Student: The target is bacterial peptidoglycan-associated lipoprotein: MNFKLLGALGLAVVLAACSDKANTGASTGAGASAQETGAAPGSEADLVANVGDRVFFELNQNNLSSDAQATLDKQAAWLARYPQVSIQIAGNCDDRGTEEYNIALGQRRANAARDYLVAKGVSPSRISTISYGKDRPTADGDDEQSWAQNRNAITSVK

The starting design is an 85-residue minibinder: GKFKLKNLSEEQFEKVLKFLEKNFGDGAFNLLFFAENGGSSPAALAKLASQIEDFLEDVREMGLKSSWRLIEEFFEENPELLRSN

The predicted pose of the binder on its target:
Amino acid sequence: MNFKLLGALGLAVVLAACSDKANTGASTGAGASAQETGAAPGSEADLVANVGDRVFFELNQNNLSSDAQATLDKQAAWLARYPQVSIQIAGNCDDRGTEEYNIALGQRRANAARDYLVAKGVSPSRISTISYGKDRPTADGDDEQSWAQNRNAITSVK
Amino acid sequence: GKFKLKNLSEEQFEKVLKFLEKNFGDGAFNLLFFAENGGSSPAALAKLASQIEDFLEDVREMGLKSSWRLIEEFFEENPELLRSN
């Protein structure tokens, strides 16, 4: 008997469209809720996990390294994808030197990162800068490994 | 410029660099790196002196009153390091 009047294989696909009558909500959008990392798209957690929030300054240069530029390129693309997002860039220093000088140096670092993003097409109105000088260390050691981690500019979402 | 260095000995350069490291460490780091790697030839020391003078001018131009006062006090205490102008 080759023919089943109730051929479940072919027609079962059609019957999978049974309605949920109490849940007939008009969901028209796919919803932008694909949280592959658990971070909401366009959030600070998304920036940290999927883009990179910080750049470091090299020993022999006060300008942005190629690695820093690569990170800032990804930040610029991310900001273009989420045009409602505004950021703050915080400049930081290692713990050598005076507080007054390190505030000014941190501001130069934040400005370097801001200026790079602006050159990549990010509106200046979406970027604020601040300097914490040496007051917000990432690492507490008194060695080059720790100092290198503290010489940075860190992007956060406002 | 405001501060012009004499033709300093290596010992006098070390004194200046220790002062800069203490008070401007992160920002003076290129000076310290150059001093450690640049050698002791007259040309190397002249370049180091010029780089120190440029750093001091940059601090002056930043308008940082407390930081500039530290530099003034250092050279008031060590006037033999400066050329007379």
């Amino acid at each position: 008997m080759n023919f089943k009047l109730l051929g479940a294989l072919g027609l079962a696909v059609v019957l999978a469209a049974c309605s949920d009558k109490a849940n007939t909500g008009a969901s028209t959008g796919a919803g932008a809720s694909a949280q592959e990392t658990g971070a909401a798209p366009g959030s600070e957690a998304d920036l940290v996990a999927n883009v990179g929030d910080r750049v470091f300054f090299e020993l022999n240069q006060n300008n942005l390294s190629s690695d820093a530029q690569a990170t800032l390129d990804k930040q610029a693309a991310w900001l273009a994808r989420y045009p409602q997002v505004s950021i703050q860039i915080a400049g930081n220093c290692d713990d050598r030197g005076t507080e007054e000088y390190n505030i000014a140096l941190g501001q130069r670092r934040a400005n370097a990162a801001r200026d790079y993003l602006v050159a990549k097409g990010v509106s200046p109105s979406r970027i604020s800068t601040i300097s914490y000088g040496k007051d917000r260390p990432t690492a507490d050691g008194d060695d080059e490994q720790s100092w290198a981690q503290n010489r940075n500019a860190i992007t956060s979402v406002k | 410029g405001k501060f012009k260095l004499k033709n300093l000995s290596e010992e006098q350069f070390e004194k200046v660099l220790k002062f800069l490291e203490k008070n401007f460490g992160d920002g003076a780091f290129n000076l310290l790196f150059f001093a450690e790697n640049g050698g002791s030839s007259p040309a190397a020391l002249a370049k180091l002196a010029s780089q120190i003078e440029d750093f001091l001018e940059d601090v002056r131009e930043m308008g940082l009153k407390s930081s500039w006062r530290l530099i003034e006090e250092f050279f008031e205490e060590n006037p033999e390091l400066l050329r007379s102008n």

Where do they meet?

Tutor: Every structure and outcome here is a computed prediction, with no laboratory measurement behind it. The binder's Phe24, Phe55, Met62 and Leu64 gather around target Tyr101, while its Phe33 rests on target Leu59. Binder Asp26 and Asp58 form salt bridges with target Arg109 and Arg108, respectively. Hydrogen bonds link binder Asn23 to target Thr98, and binder Ser66 and Ser67 to target Glu100.

Student: Taking that design as the incumbent, what do the binder mutations p.Lys22Tyr and p.Ser67Lys do together?

Tutor: The predicted effect is negative. Lys22 in helix 1 only grazes target Gly97, but Ser67 in helix 4 bonds to target Glu100 through both backbone and side chain. Lysine offers a complementary charge, yet may be too long to replace that short hydroxyl bond. The variant cannot be placed reliably, and either mutation could be responsible.

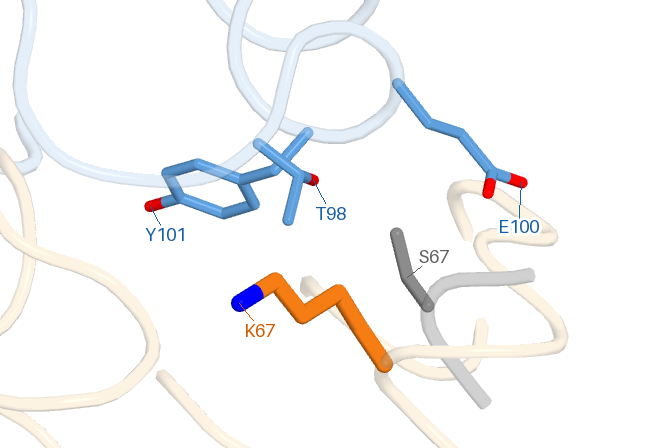
Binder p.Ser67Lys is shown with the old side chain gray, the new one orange, and target Thr98, Glu100 and Tyr101 blue. In every panel, a dashed line is a polar contact in that particular model; the text counts only contacts that most of the models share.

Student: What about p.Asn23Leu?

Tutor: It underperforms in silico. Asn23 in helix 1 makes a backbone-to-backbone hydrogen bond with target Thr98. Leucine could in principle keep it, so that contact does not explain the result, and the variant has no dependable pose to inspect.

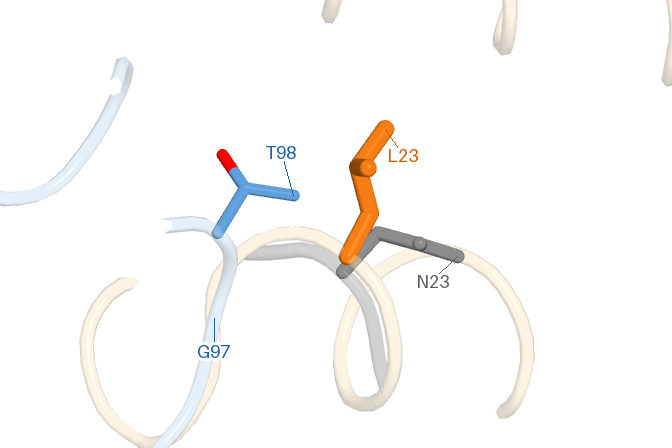
Binder p.Asn23Leu is overlaid on the earlier pose beside target Gly97 and Thr98.

Student: And p.Phe33His with p.Ser67Thr?

Tutor: That is a predicted gain, and it becomes the incumbent. Threonine retains a hydroxyl and both hydrogen bonds to target Glu100. In helix 2, the smaller, more polar His33 gives up the packing on target Leu59, and binder Phe55 loses its contact with target Tyr101. These losses do not explain the gain, and neither mutation can be credited alone.

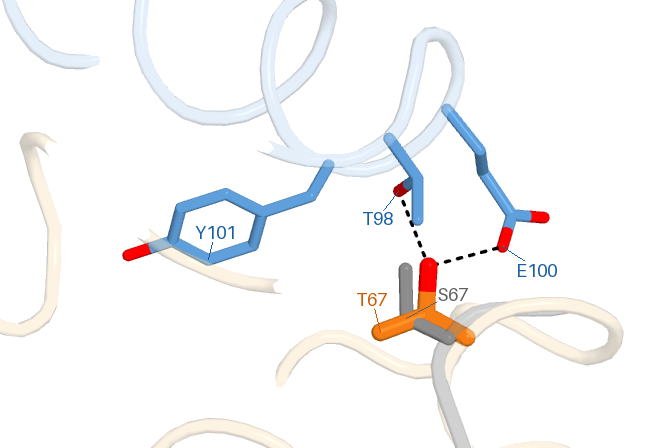
Binder p.Ser67Thr appears by target Thr98, Glu100 and Tyr101, with the old binder overlaid on the new pose.

Student: How does p.Val59Met fare?

Tutor: It is expected to reduce affinity. Val59 in helix 3 just brushes target Tyr101. A longer methionine might crowd the residues around that ring, though the variant's placement is too uncertain to tell.

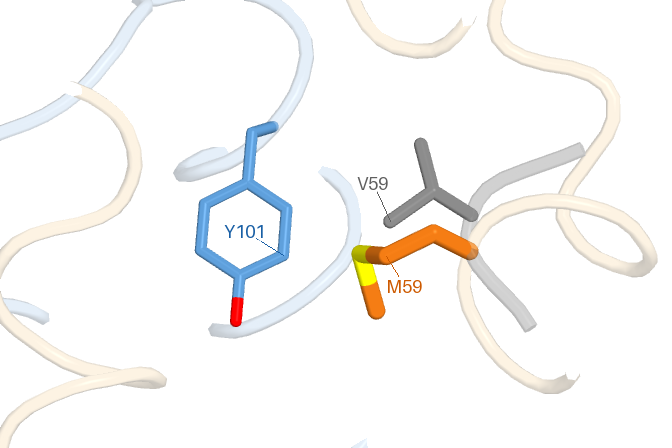
Binder p.Val59Met is shown with target Tyr101.

Student: What happens with p.Leu17Phe and p.Met62Ser?

Tutor: There is a large predicted loss, with no reliable pose. Leu17 in helix 1 has no stable target contact, whereas Met62 in helix 3 lies against target Tyr101, Ala104 and Arg108. Small, polar serine probably leaves that surface uncovered, although the bulkier Phe17 could also contribute.

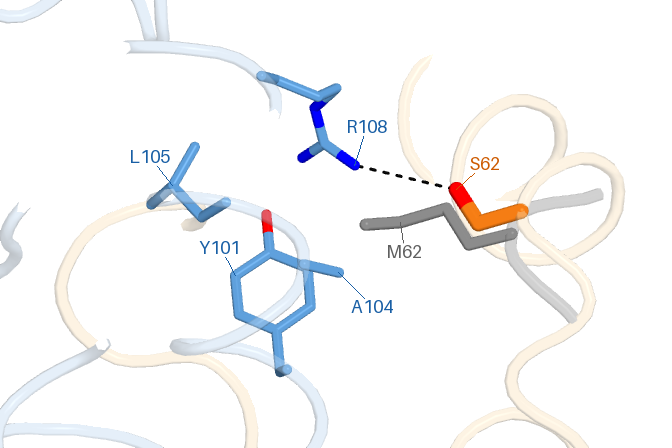
Binder p.Met62Ser is shown with target Tyr101, Ala104, Leu105 and Arg108.

Student: What does p.Ser40Met do?

Tutor: The predicted effect is neutral, so the incumbent stays. Neither side chain at this loop position engages the target steadily. Binder Asp26 gains a salt bridge with target Arg151, without evident net benefit.

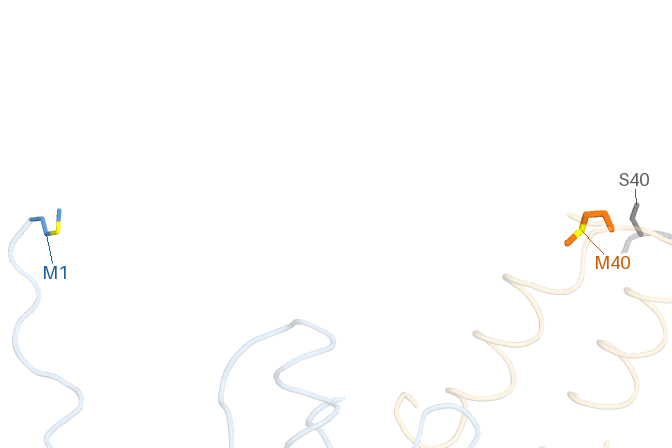
Binder p.Ser40Met is shown with target Met1.

Student: And p.Leu45Phe with p.Thr67Ser?

Tutor: This variant outperforms the incumbent in silico and replaces it. The restored Ser67 keeps both bonds to target Glu100, while Phe45 in helix 3 reaches target Met1, where leucine has no steady partner. Elsewhere, binder Glu21 gains a salt bridge to target Arg96, binder Gly27 a backbone hydrogen bond to target Gln61, and binder Phe29 contact with target Glu58. Binder Asn30 leaves target Asn60. The broader interface may help, but the two mutations' shares are unknown.

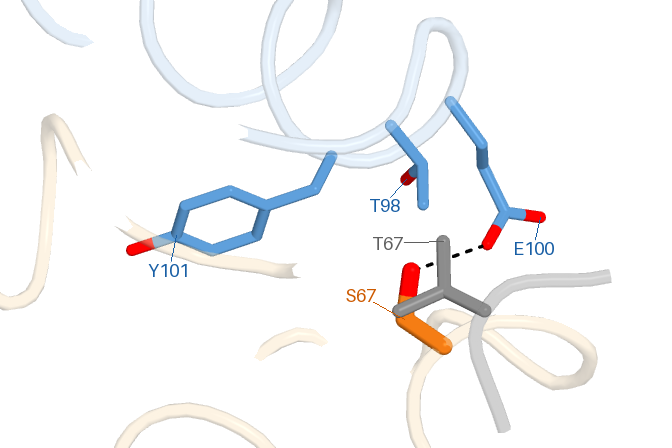
Binder p.Thr67Ser is shown with target Thr98, Glu100 and Tyr101.

Student: What about p.Asp26Glu with p.Phe29Glu?

Tutor: Together they give a predicted loss. Both sit in helix 2. Asp26 nestles among target Cys93, Asp94, Leu105 and Arg151. The longer Glu26 keeps the salt bridge to target Arg109 and reaches Leu59 and Asn60, but loses Cys93 and a backbone bond to Arg96. Glu29 trades phenylalanine's packing on target Glu58, Glu144 and Arg151 for Leu59 and a salt bridge with Arg96, which binder Glu21 loses. The pose shifts, suggesting that matching charges cannot make up for an altered fit.

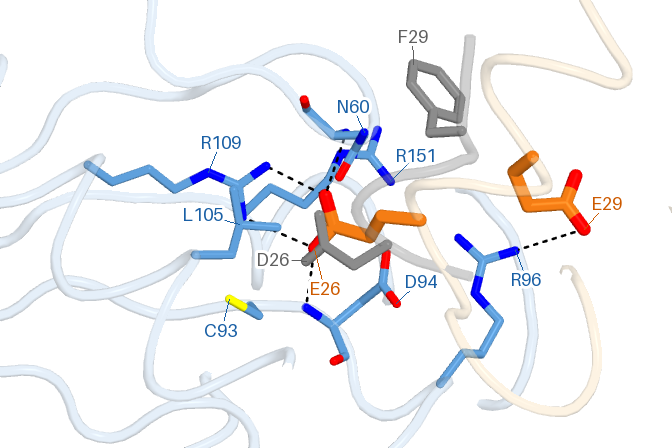
Binder p.Asp26Glu and p.Phe29Glu are shown with target residues including Asn60, Asp94, Arg96 and Arg109.

Student: How do p.Glu14Leu and p.Glu36Leu fare?

Tutor: The pair is expected to reduce affinity. Glu14 in helix 1 skims target Phe3, a contact leucine loses. In helix 2, Glu36 lightly touches target Phe3 and Leu6 through Leu9, while Leu36 only grazes Met1 and Asn2. Binder Asn30 regains target Asn60, but binder Phe13 and Leu17 leave target Phe3, and the bond from Gly27 to target Gln61 disappears. The leucines seem to add hydrophobic surface with little to bury it against.

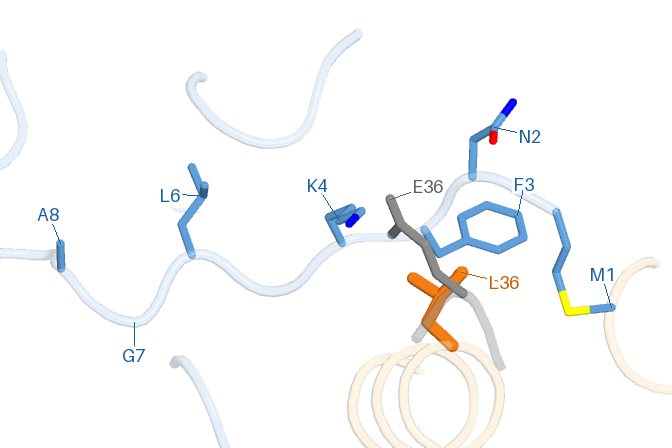
Binder p.Glu36Leu is shown with target residues including Met1, Asn2, Phe3 and Leu6.

Student: And p.Phe29Ala by itself?

Tutor: The predicted effect is positive, making this the incumbent. Phenylalanine lies against three charged target residues, Glu58, Glu144 and Arg151, whereas alanine's methyl meets the hydrophobic Leu59. A small nonpolar group plausibly fits more comfortably here, even though binder Glu21 loses its salt bridge to target Arg96.

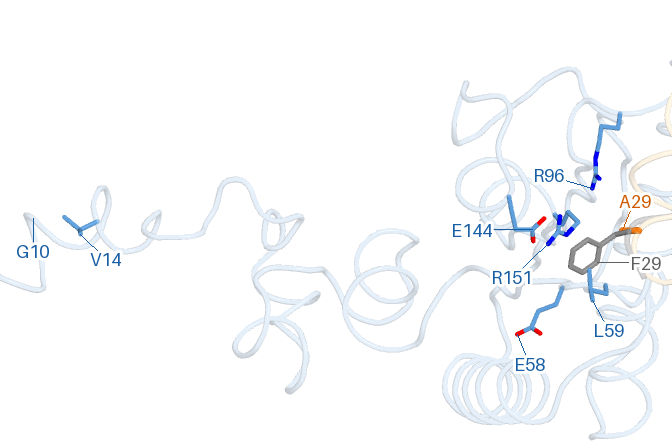
Binder p.Phe29Ala is shown with target residues including Glu58, Leu59, Glu144 and Arg151.

Student: What does p.Arg83Glu do?

Tutor: Predicted affinity is essentially unchanged, and the mutation is not kept. This loop residue has no lasting target contact with either charge. A backbone bond between binder Gly25 and target Arg96 drops out at no apparent cost.

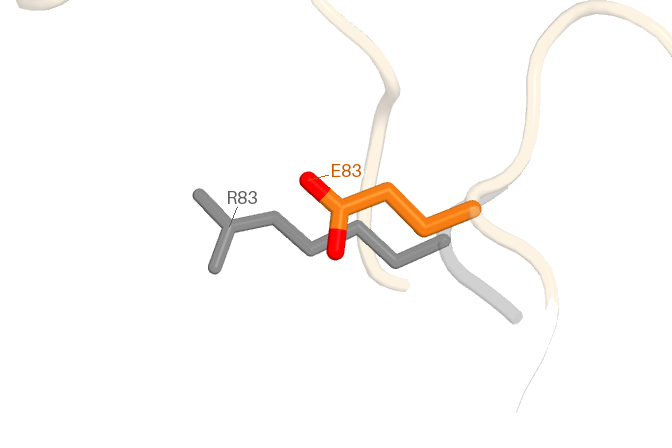
Binder p.Arg83Glu is shown with no target residue near enough to draw.

Student: What about p.Leu31Ile?

Tutor: It is expected to enhance affinity and is carried forward. Neither residue at this helix 2 position holds a target contact, so the interface offers no explanation. Isoleucine's different branching might adjust packing within the binder.

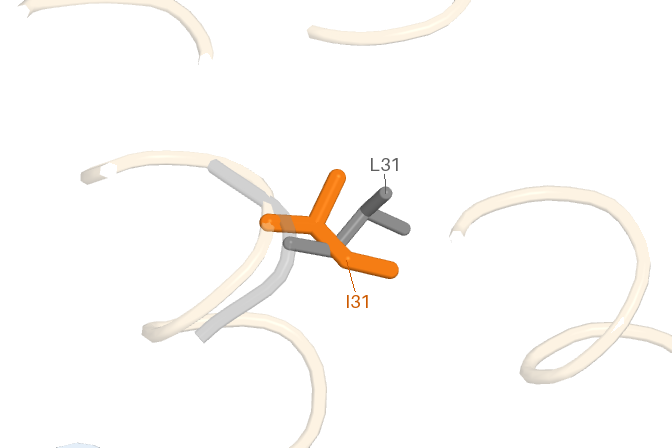
Binder p.Leu31Ile is shown with no target residue within drawing range.

Student: And p.Phe24Trp?

Tutor: It underperforms by a wide margin in silico. Both rings at this loop position rest against target Tyr101, so no lost contact accounts for it. The larger indole may fit poorly between binder Asn23 and Gly25, whose backbones bond to target Thr98 and Arg96.

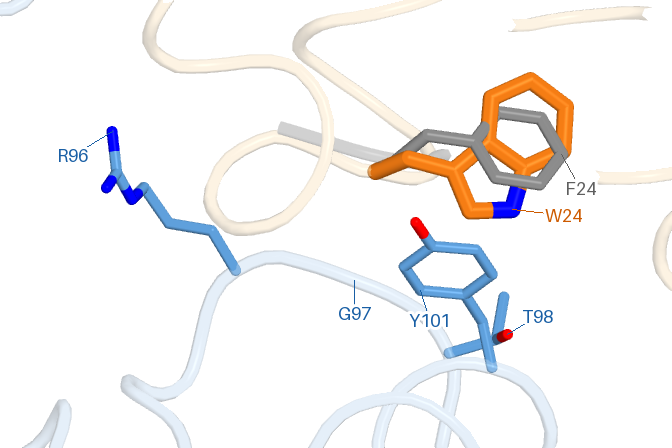
Binder p.Phe24Trp appears by target Arg96, Gly97, Thr98 and Tyr101, with the old binder overlaid on the new pose.

Student: What happens when p.Asp26Glu comes with p.Ala29Leu?

Tutor: The predicted effect is strongly negative. Glu26 again keeps the bridge to target Arg109, but loses Cys93 and bonds to the backbone of Asn60 instead of Asp94. Leu29 meets target Arg96 in place of Leu59, and binder His33, which touches Leu59 in the incumbent, loses it too. Both longer side chains may overfill this region, though their effects cannot be separated.

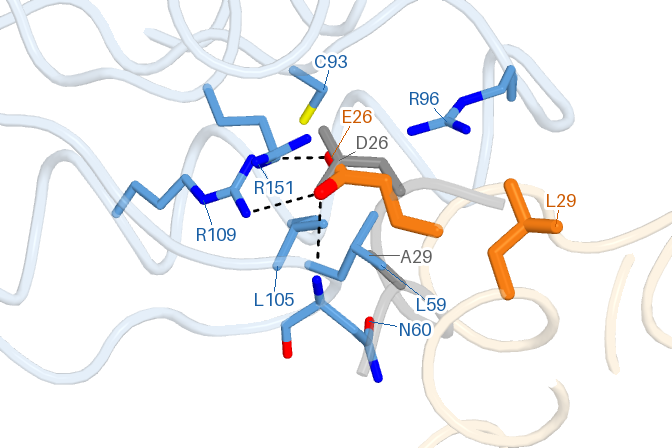
Binder p.Asp26Glu and p.Ala29Leu are shown with target residues including Leu59, Asn60, Arg96 and Arg109.

Student: How does p.Phe55Tyr fare?

Tutor: It brings a large predicted loss. In the incumbent, Phe55 in helix 3 is back against target Tyr101, and tyrosine replaces that packing with a hydrogen bond. Accommodating the hydroxyl probably costs more in nonpolar contact than the bond repays.

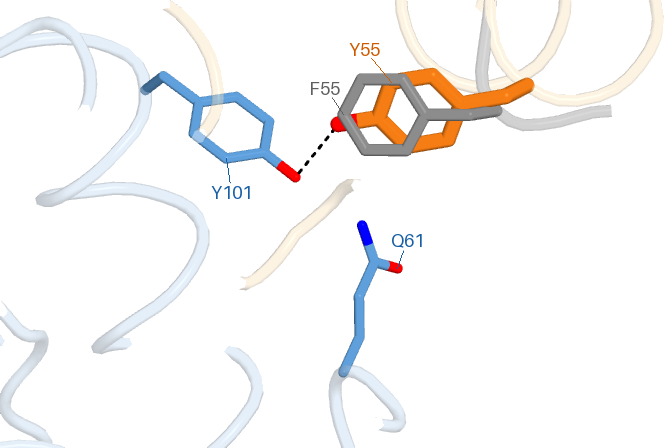
Binder p.Phe55Tyr is shown with target Gln61 and Tyr101.

Student: And p.Phe24Gln with p.Gly27Leu?

Tutor: They are expected to reduce affinity sharply, and no trustworthy pose emerges. Glutamine removes an aromatic partner of target Tyr101. Leucine adds bulk in helix 2, where the Gly27 backbone comes close enough to bond with target Gln61. Either change could disrupt the fit.

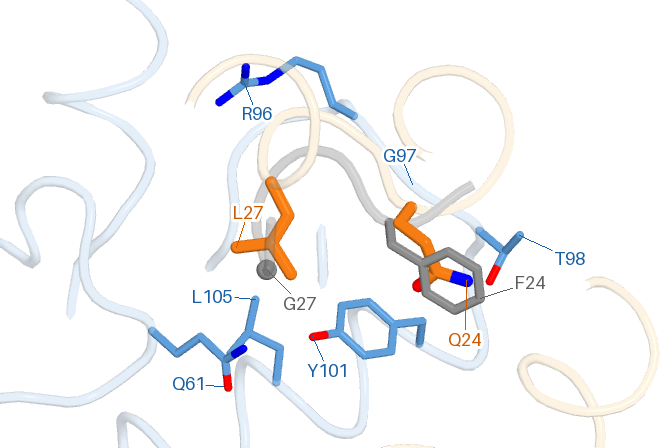
Binder p.Phe24Gln and p.Gly27Leu are overlaid on the earlier pose near target residues including Gln61, Tyr101 and Leu105.

Student: Which design comes out best overall?

Tutor: The one carrying p.Phe29Ala, p.Leu31Ile, p.Phe33His and p.Leu45Phe far outperforms the start in silico, with a confidently predicted interface: GKFKLKNLSEEQFEKVLKFLEKNFGDGAANILHFAENGGSSPAAFAKLASQIEDFLEDVREMGLKSSWRLIEEFFEENPELLRSN

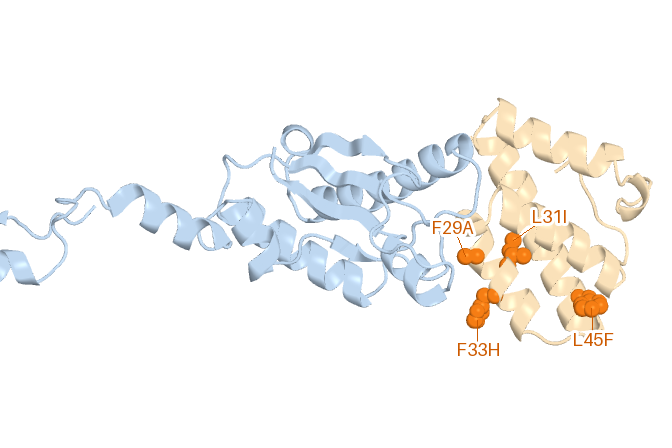
The final complex shows the target in pale blue and the binder in pale orange, with side chains that differ from the start as orange spheres.

Student: So what does this target want from a binder?

Tutor: The predictions favor a closely fitted nonpolar cluster around target Tyr101, made of binder Phe24, Phe55, Met62 and Leu64, with compact Val59 alongside. In helix 2 they favor short side chains: Asp26 pairing with target Arg109, Gly27 by target Gln61, and Ala29 on target Leu59. Binder Asp58 supplies a negative charge for target Arg108, and either serine or threonine at 67 supplies a hydroxyl for target Glu100. Asn23 is preferred to leucine beside target Thr98.

They disfavor a larger ring at binder position 24, a hydroxyl on the ring at 55, and methionine at 59. Less certainly, because those mutations come in pairs, they also argue against longer side chains at 26 and 27, serine at 62 and lysine at 67.